Binder changes against a bacterial mRNA interferase

Target, a bacterial mRNA interferase: MPLRGEVWTVNLNPTQGHEQAKERPCVVLSNDVMNTRMGLSIVVPLTGTPHYLKSGRLSPALVAIFAPEGGCTKDSYAMAYQVRTVDHSRFRTQLGKLSRGTLEKIVYSVKQIIE

Starting minibinder: SAREKRFRKFEEFILKMLLGDKYKNMKFKDDKEMEYLAVAIILEQDDKTMEEFFDKFDKLIDKQ

Computed backbone of the complex, before any changes:
């Protein structure tokens, strides 16, 4: 059962069973009422590739997660602009859990992009 | 899938309930924009409020 703040590997292949199923670490953002009642969770996928503005600052659409937080083996970046809802059947392996502070930064970033 | 369809109905339920006439008058560029707004609203809600929303939604669906 994916719970809020947990990091899981998730199969994000847009066509199931089609070519090269792509597993990617994702952070669960949905609260546990949703996680327990809907069979789906709202997630943000992680990338290993940072994106910097001309100022040298990390893009505000990315939230850094420094290894080993959340079970990340490398520094990772939550891609707030790729927030999506994913069926629990696509969740594979739990990697860890984020601190509340890091989780809240990701949620804030998602809200700013959607606004 | 059946769960995805059910969740889309829940998203619409949330938007109608919280936005009311504003939702009926909103012009979304596409279905993705509507879904992102619903997600933003859902992520703001505490557990108690989400429990209430799900209870109301389940009653609505059970009557159909």
């Amino acid at each position: 059962m994916p719970l809020r703040g947990e990091v899981w590997t998730v199969n994000l292949n847009p066509t199931q069973g089609h070519e090269q199923a792509k597993e990617r670490p994702c952070v669960v953002l949905s609260n546990d009422v949703m996680n327990t009642r809907m069979g789906l969770s709202i997630v943000v996928p992680l990338t290993g590739t940072p994106h910097y503005l001309k100022s040298g600052r990390l893009s505000p659409a990315l939230v850094a997660i420094f290894a080993p937080e959340g079970g990340c083996t490398k520094d990772s970046y939550a891609m707030a602009y790729q927030v999506r809802t994913v069926d629990h059947s696509r969740f594979r392996t739990q990697l860890g859990k984020l601190s509340r502070g890091t989780l809240e930064k990701i949620v804030y970033s998602v809200k700013q992009i959607i606004e | 899938s059946a769960r995805e369809k059910r969740f889309r109905k829940f998203e619409e339920f949330i938007l109608k309930m919280l936005l009311g006439d504003k939702y009926k008058n909103m012009k979304f560029k596409d279905d993705k924009e509507m879904e992102y707004l619903a997600v933003a609203i859902i992520l703001e809600q505490d557990d108690k409020t989400m429990e209430e929303f799900f209870d109301k939604f389940d009653k609505l669906i059970d009557k159909q």

All structures and binding changes here are predictions from a computational model, not experimental observations.

1. Q: In the starting binder, R6 (helix 1) rests on target M38, while Y36 and L43 (helix 3) lie against target I114 and L29/I42, respectively. What does R6->K + Y36->D + L43->E do?

A: Predicted affinity falls sharply. K6 only grazes M38, and D36 stays on I114. E43 keeps L29 and forms a salt bridge with target R4 but leaves I42, and binder Q45 loses its backbone hydrogen bond to target N31. Placing two carboxylates on a hydrophobic surface is probably costly.

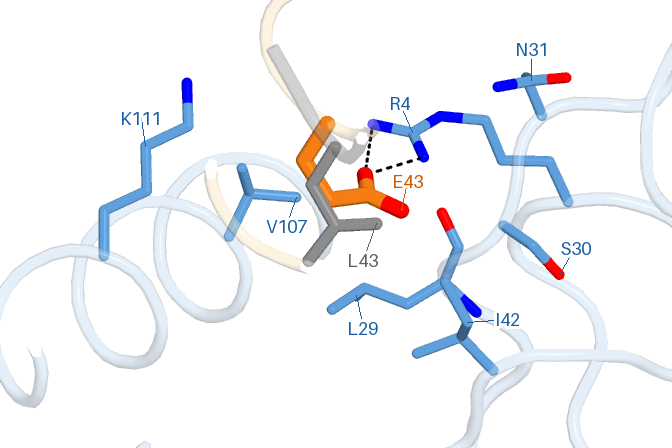
Binder L43->E near target R4, L29 and I42, with the old side chain gray, the new one orange and target residues blue. Each close-up shows one of several predicted models, with close polar atoms joined by dashes; the text counts only contacts that most of the models share.

2. Q: Binder R6 touches target M38, and E44 (helix 3) touches target K111. How does R6->Y + E44->A fare?

A: The modelled interaction gets weaker. Y6 still covers M38, but A44 hardly reaches K111. Losing a polar partner for that lysine may matter, as may losing the arginine.

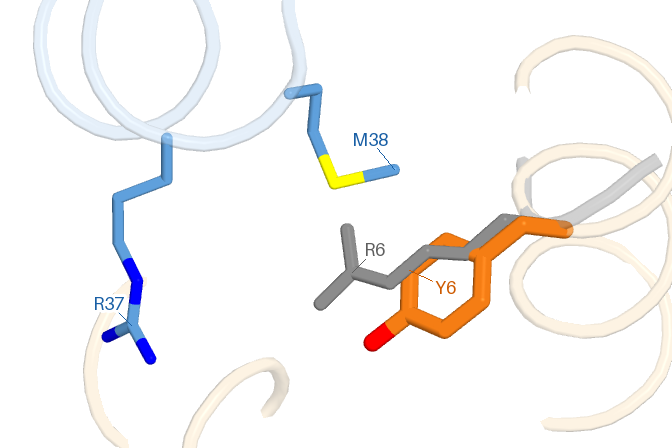
Binder R6->Y beside target R37 and M38.

3. Q: In binder helix 1, R3 contacts target G39 and L40 and pairs with D87. F7 nestles among target M34, M38, L40 and T85, and F10 skims M38. What follows from R3->A + F7->M + F10->Y?

A: Predicted affinity falls. A3 cannot form the salt bridge, M7 loses T85, and Y10 remains marginal. A new hydrogen bond from binder S1 to D87 apparently does not make up for the lost charge pair and ring.

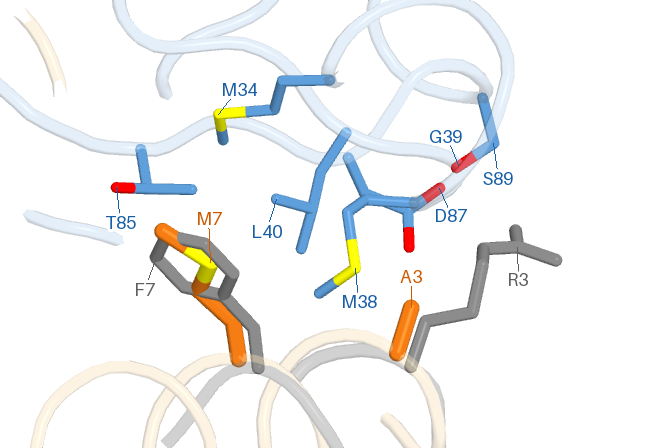
Binder F7->M and R3->A with target M34, M38, L40, T85 and D87.

4. Q: What about R6->G + E44->S, at the binder positions touching target M38 and K111?

A: This mutant has a weaker modelled interaction. S44 hydrogen-bonds to K111, and binder S1 and E4 gain hydrogen bonds to target D87, but G6 makes no lasting contact. Glycine plausibly both uncovers M38 and loosens the helix.

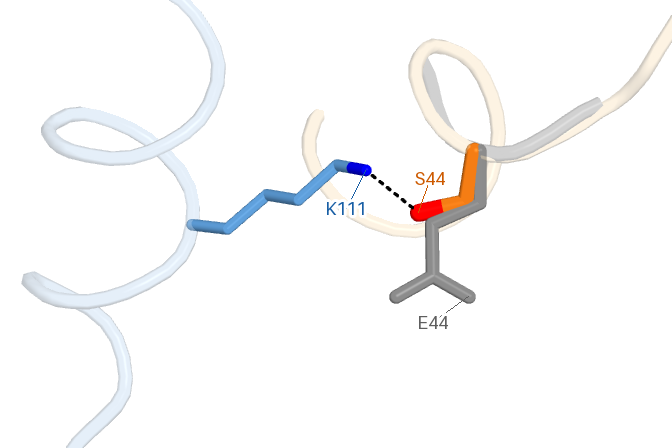
Binder E44->S facing target K111.

5. Q: Binder E44 lies against target K111, and D47 (helix 4) against target V33. What does E44->S + D47->E bring?

A: Predicted affinity rises, making this mutant the current lead. S44 hydrogen-bonds to K111. The longer E47 adds contact with target N31 and a hydrogen bond to the D32 backbone, despite the nearby like charge. These gains seem to outweigh a lost salt bridge from binder E51 to target R37. Since S44 appears here too, G6 looks like the previous mutant's liability.

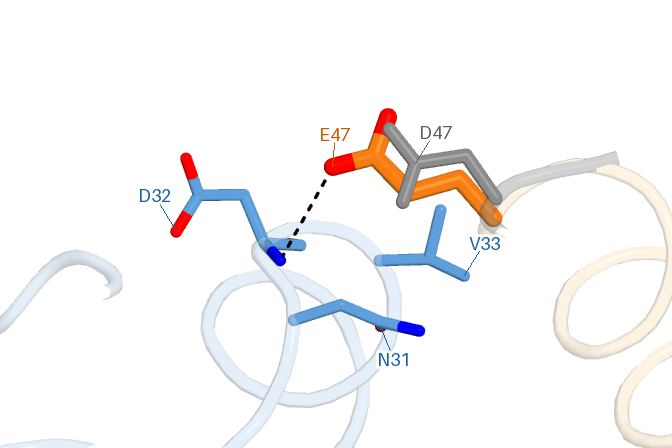
Binder D47->E beside target N31, D32 and V33.

6. Q: Binder K24 (helix 2) and K32 (helix 3) have no steady target partners. Y36 now touches target V83 and I114 and hydrogen-bonds to the Y81 backbone. How does K24->D + K32->R + Y36->L compare?

A: The modelled interaction gets stronger, and all three changes join the current lead. R32 hydrogen-bonds to the backbone of Y81 and V83, L36 keeps only I114, and D24 stays out of contact. Arginine, with its several donors, may take over the tyrosine's polar role while leucine supplies hydrophobic contact.

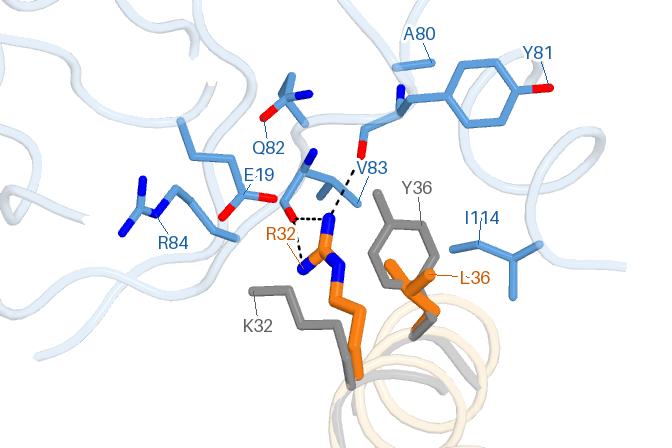
Binder Y36->L and K32->R near target Y81, V83 and I114.

7. Q: Binder E35 (helix 3) brushes target T85, S44 hydrogen-bonds to target K111, and M50 (helix 4) sits on target V33. What happens with E35->I + S44->K + M50->K?

A: Predicted affinity falls steeply, and the model cannot place the binder reliably. New contacts are therefore unknown, but K44 might repel K111, and K50 would bring charge to a nonpolar spot.

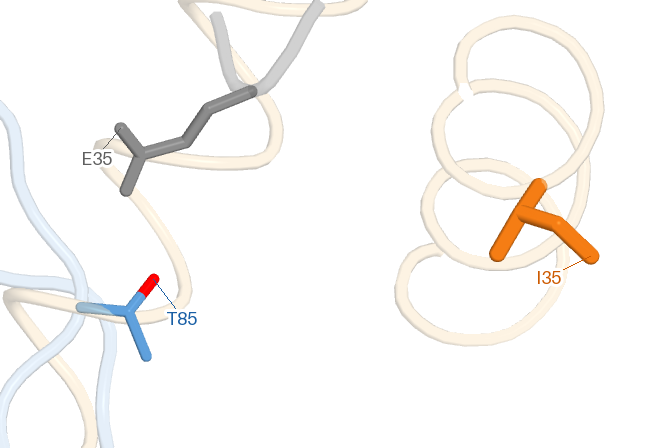
Binder E35->I near target T85, overlaid on the earlier design's pose.

8. Q: Binder F7 meets target M34, M38, L40 and T85, L36 meets target I114, and V39 (helix 3) meets target I42. What is the effect of F7->Y + L36->Y + V39->H?

A: The modelled interaction weakens. Y7 keeps the same neighbours, while Y36 and H39 each add target V83. The extra contacts do not explain the loss, though polar histidine may suit I42 poorly.

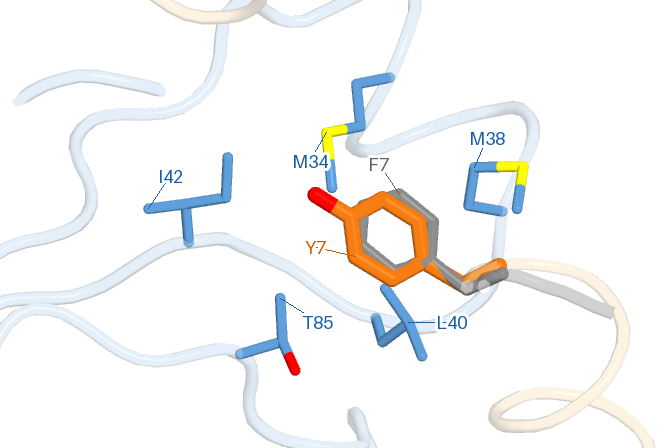
Binder F7->Y among target M34, M38, L40 and T85.

9. Q: Binder I42 (helix 3) faces the target's own I42, and F54 (helix 4) spans target V33, M34, R37 and M38. How does I42->L + F54->L do?

A: Predicted affinity is essentially unchanged, so the current lead stays. L42 keeps its partner, and L54 retains only R37 and M38. Binder F10, M50 and E51 gain contacts with target M38, N31 and V33, respectively, perhaps compensating for the missing ring.

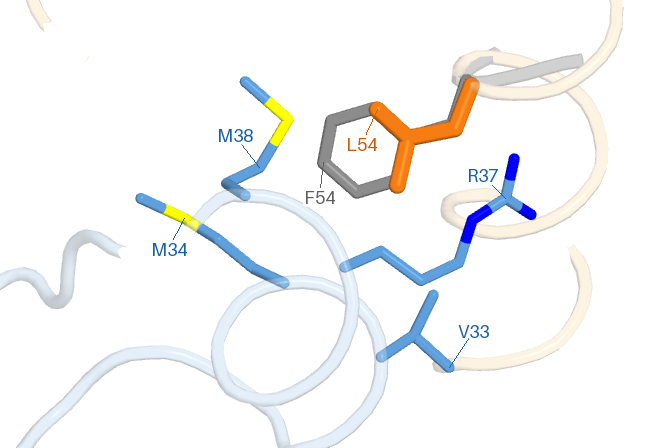
Binder F54->L against target V33, M34, R37 and M38.

10. Q: Binder E4 (helix 1) just reaches target L40, and A40 (helix 3) rests on target I114. What comes of E4->D + A40->L?

A: Predicted affinity falls. D4 lies near the like-charged target D87, and L40 of the binder touches target K111 as well as I114. Repulsion or an awkward fit of the branched leucine could be responsible.

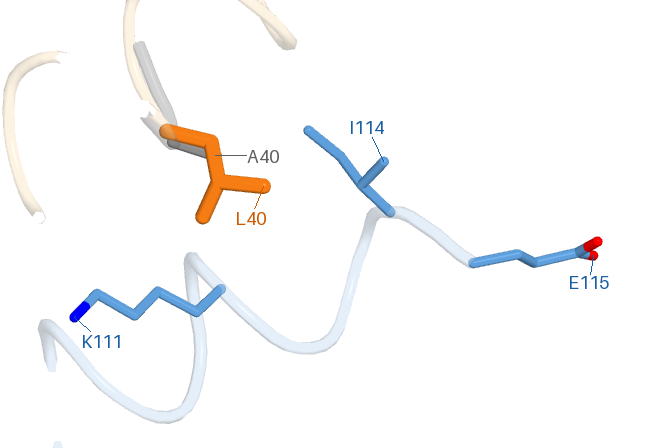
Binder A40->L near target K111, I114 and E115.

11. Q: Binder F7 occupies the patch around target M34 and T85, and E47 lies on target N31 and V33, close to D32. What does F7->Y + E47->P do?

A: The modelled interaction holds about steady, and neither change is kept. Y7 preserves the ring's contacts and hydrogen-bonds to T85. P47 largely withdraws from N31 and V33 but removes a charge near D32, so gains and losses may cancel.

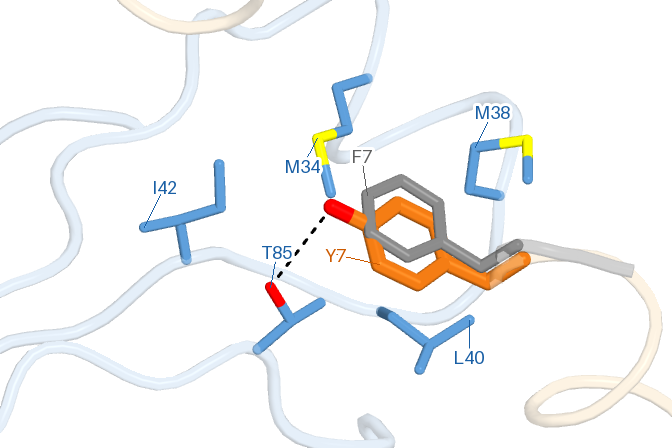
Binder F7->Y with target M34, M38, L40 and T85.

12. Q: Binder A40 touches target I114, and F54 covers target V33, M34, R37 and M38. How does A40->K + F54->L fare?

A: Predicted affinity rises, and this becomes the current lead. K40 lies on I114, presumably through its flexible hydrocarbon stem. L54 keeps all but M34, which binder M50 picks up, while binder F10 and E51 settle on M38 and V33. L54 brought no gain alongside L42, which hints at a role for K40 without isolating it.

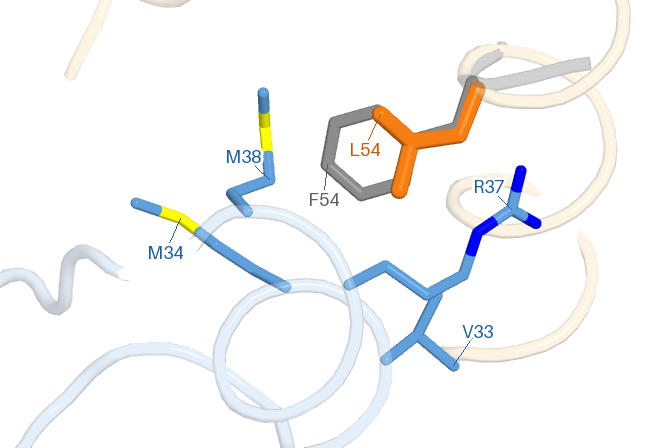
Binder F54->L beside target V33, M34, R37 and M38.

13. Q: Binder I42 contacts target I42, while E47 touches target N31 and V33 and hydrogen-bonds to the D32 backbone. What about I42->V + E47->M?

A: The modelled interaction gets weaker. Both keep their packing partners, but M47 lacks the hydrogen bond. Since the mutant with proline at 47 held steady, the smaller valine may be partly responsible.

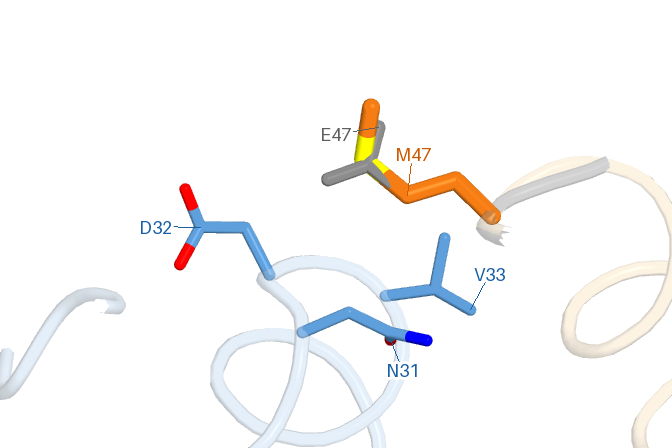
Binder E47->M near target N31, D32 and V33.

14. Q: Binder E4 now sits close to the like-charged target D87, and V39 touches target I42. What results from E4->M + V39->I?

A: Predicted affinity hardly moves, and the current lead stands. M4 trades the repulsion for contact with target L40, and I39 extends to target V83 and R84. The contacts do not explain the lack of gain.

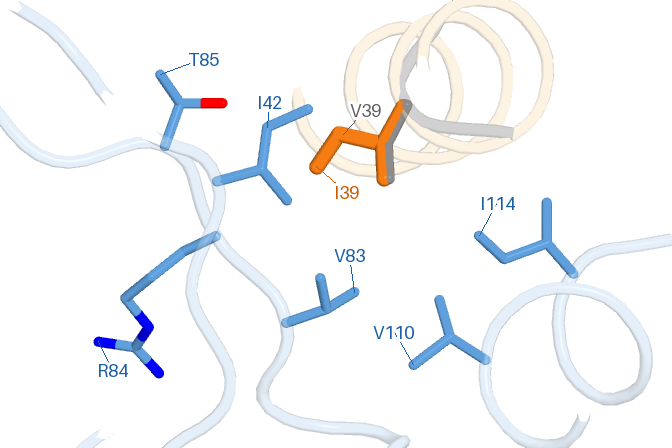
Binder V39->I near target I42, V83 and R84.

15. Q: Binder F10 rests on target M38, M50 on target N31, V33 and M34, and L54 on target V33, R37 and M38. What does F10->V + M50->R + L54->W do?

A: The modelled interaction gets much weaker, with no dependable binding pose. As in mutant 7, a positive charge replaces M50, making it a suspect. Bulky W54 or the smaller V10 could also disrupt the packing around M38.

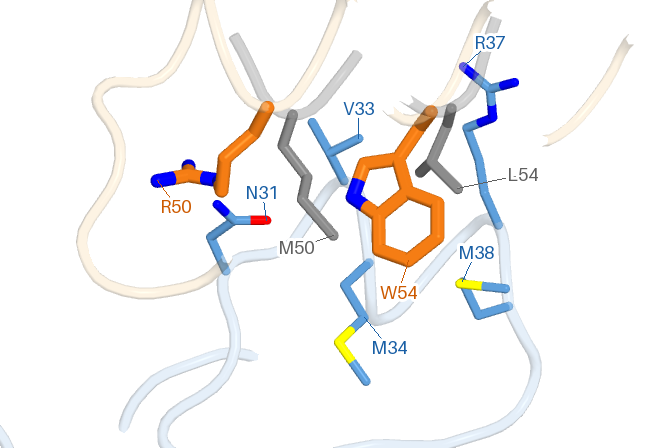
Binder L54->W and M50->R near target V33, M34, R37 and M38, overlaid on the earlier design's pose.

16. Q: Binder V39 touches target I42, and E51 (helix 4) touches target V33 and again pairs with R37. How does V39->I + E51->A compare?

A: Predicted affinity stays about level, so neither change is adopted. I39 reaches target V83 and R84, and A51 keeps V33 without the salt bridge. That bridge may be dispensable because binder D55 and D58 also pair with R37.

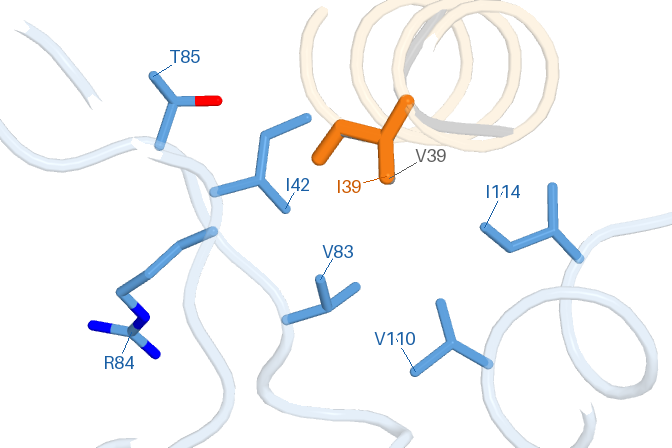
Binder V39->I beside target I42, V83 and R84.

The best design is mutant 12, carrying K24->D + K32->R + Y36->L + A40->K + E44->S + D47->E + F54->L. Its predicted affinity is far above that of the start, and its interface is modelled with confidence.

Final binder: SAREKRFRKFEEFILKMLLGDKYDNMKFKDDREMELLAVKIILSQDEKTMEEFLDKFDKLIDKQ

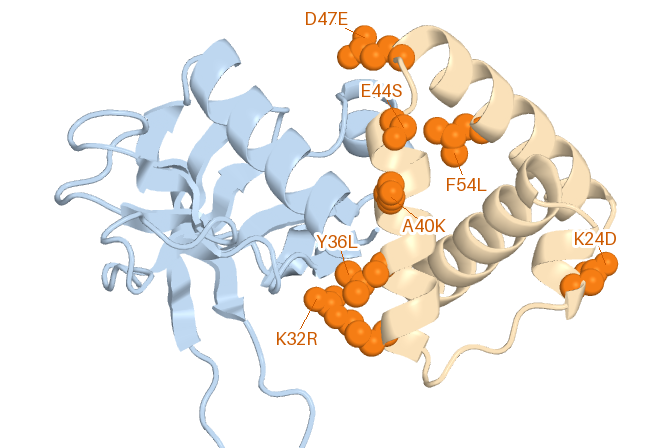
The final complex, with the target pale blue, the binder pale orange and side chains that differ from the start as orange spheres.

The predictions favor a hydrophobic centre. Target V33, M34, M38 and L40 suit aromatic residues at binder 7 and 10, methionine at 50 and leucine at 54. Target L29, I42 and I114 suit aliphatic side chains at binder 36, 39, 42 and 43, with lysine's stem at 40.

Around this centre, they favor binder R3 for target D87, R6 over target M38, R32 for the target Y81/V83 backbone, and S44 for target K111. Binder Q45 and E47 meet target N31 and D32, and acids at 55 and 58 meet target R37.

They argue against acids at binder 36 and 43, positive charge at 44 or 50, glycine at 6, and removing R3 and F7. These warnings come from combined changes, so each is an inference.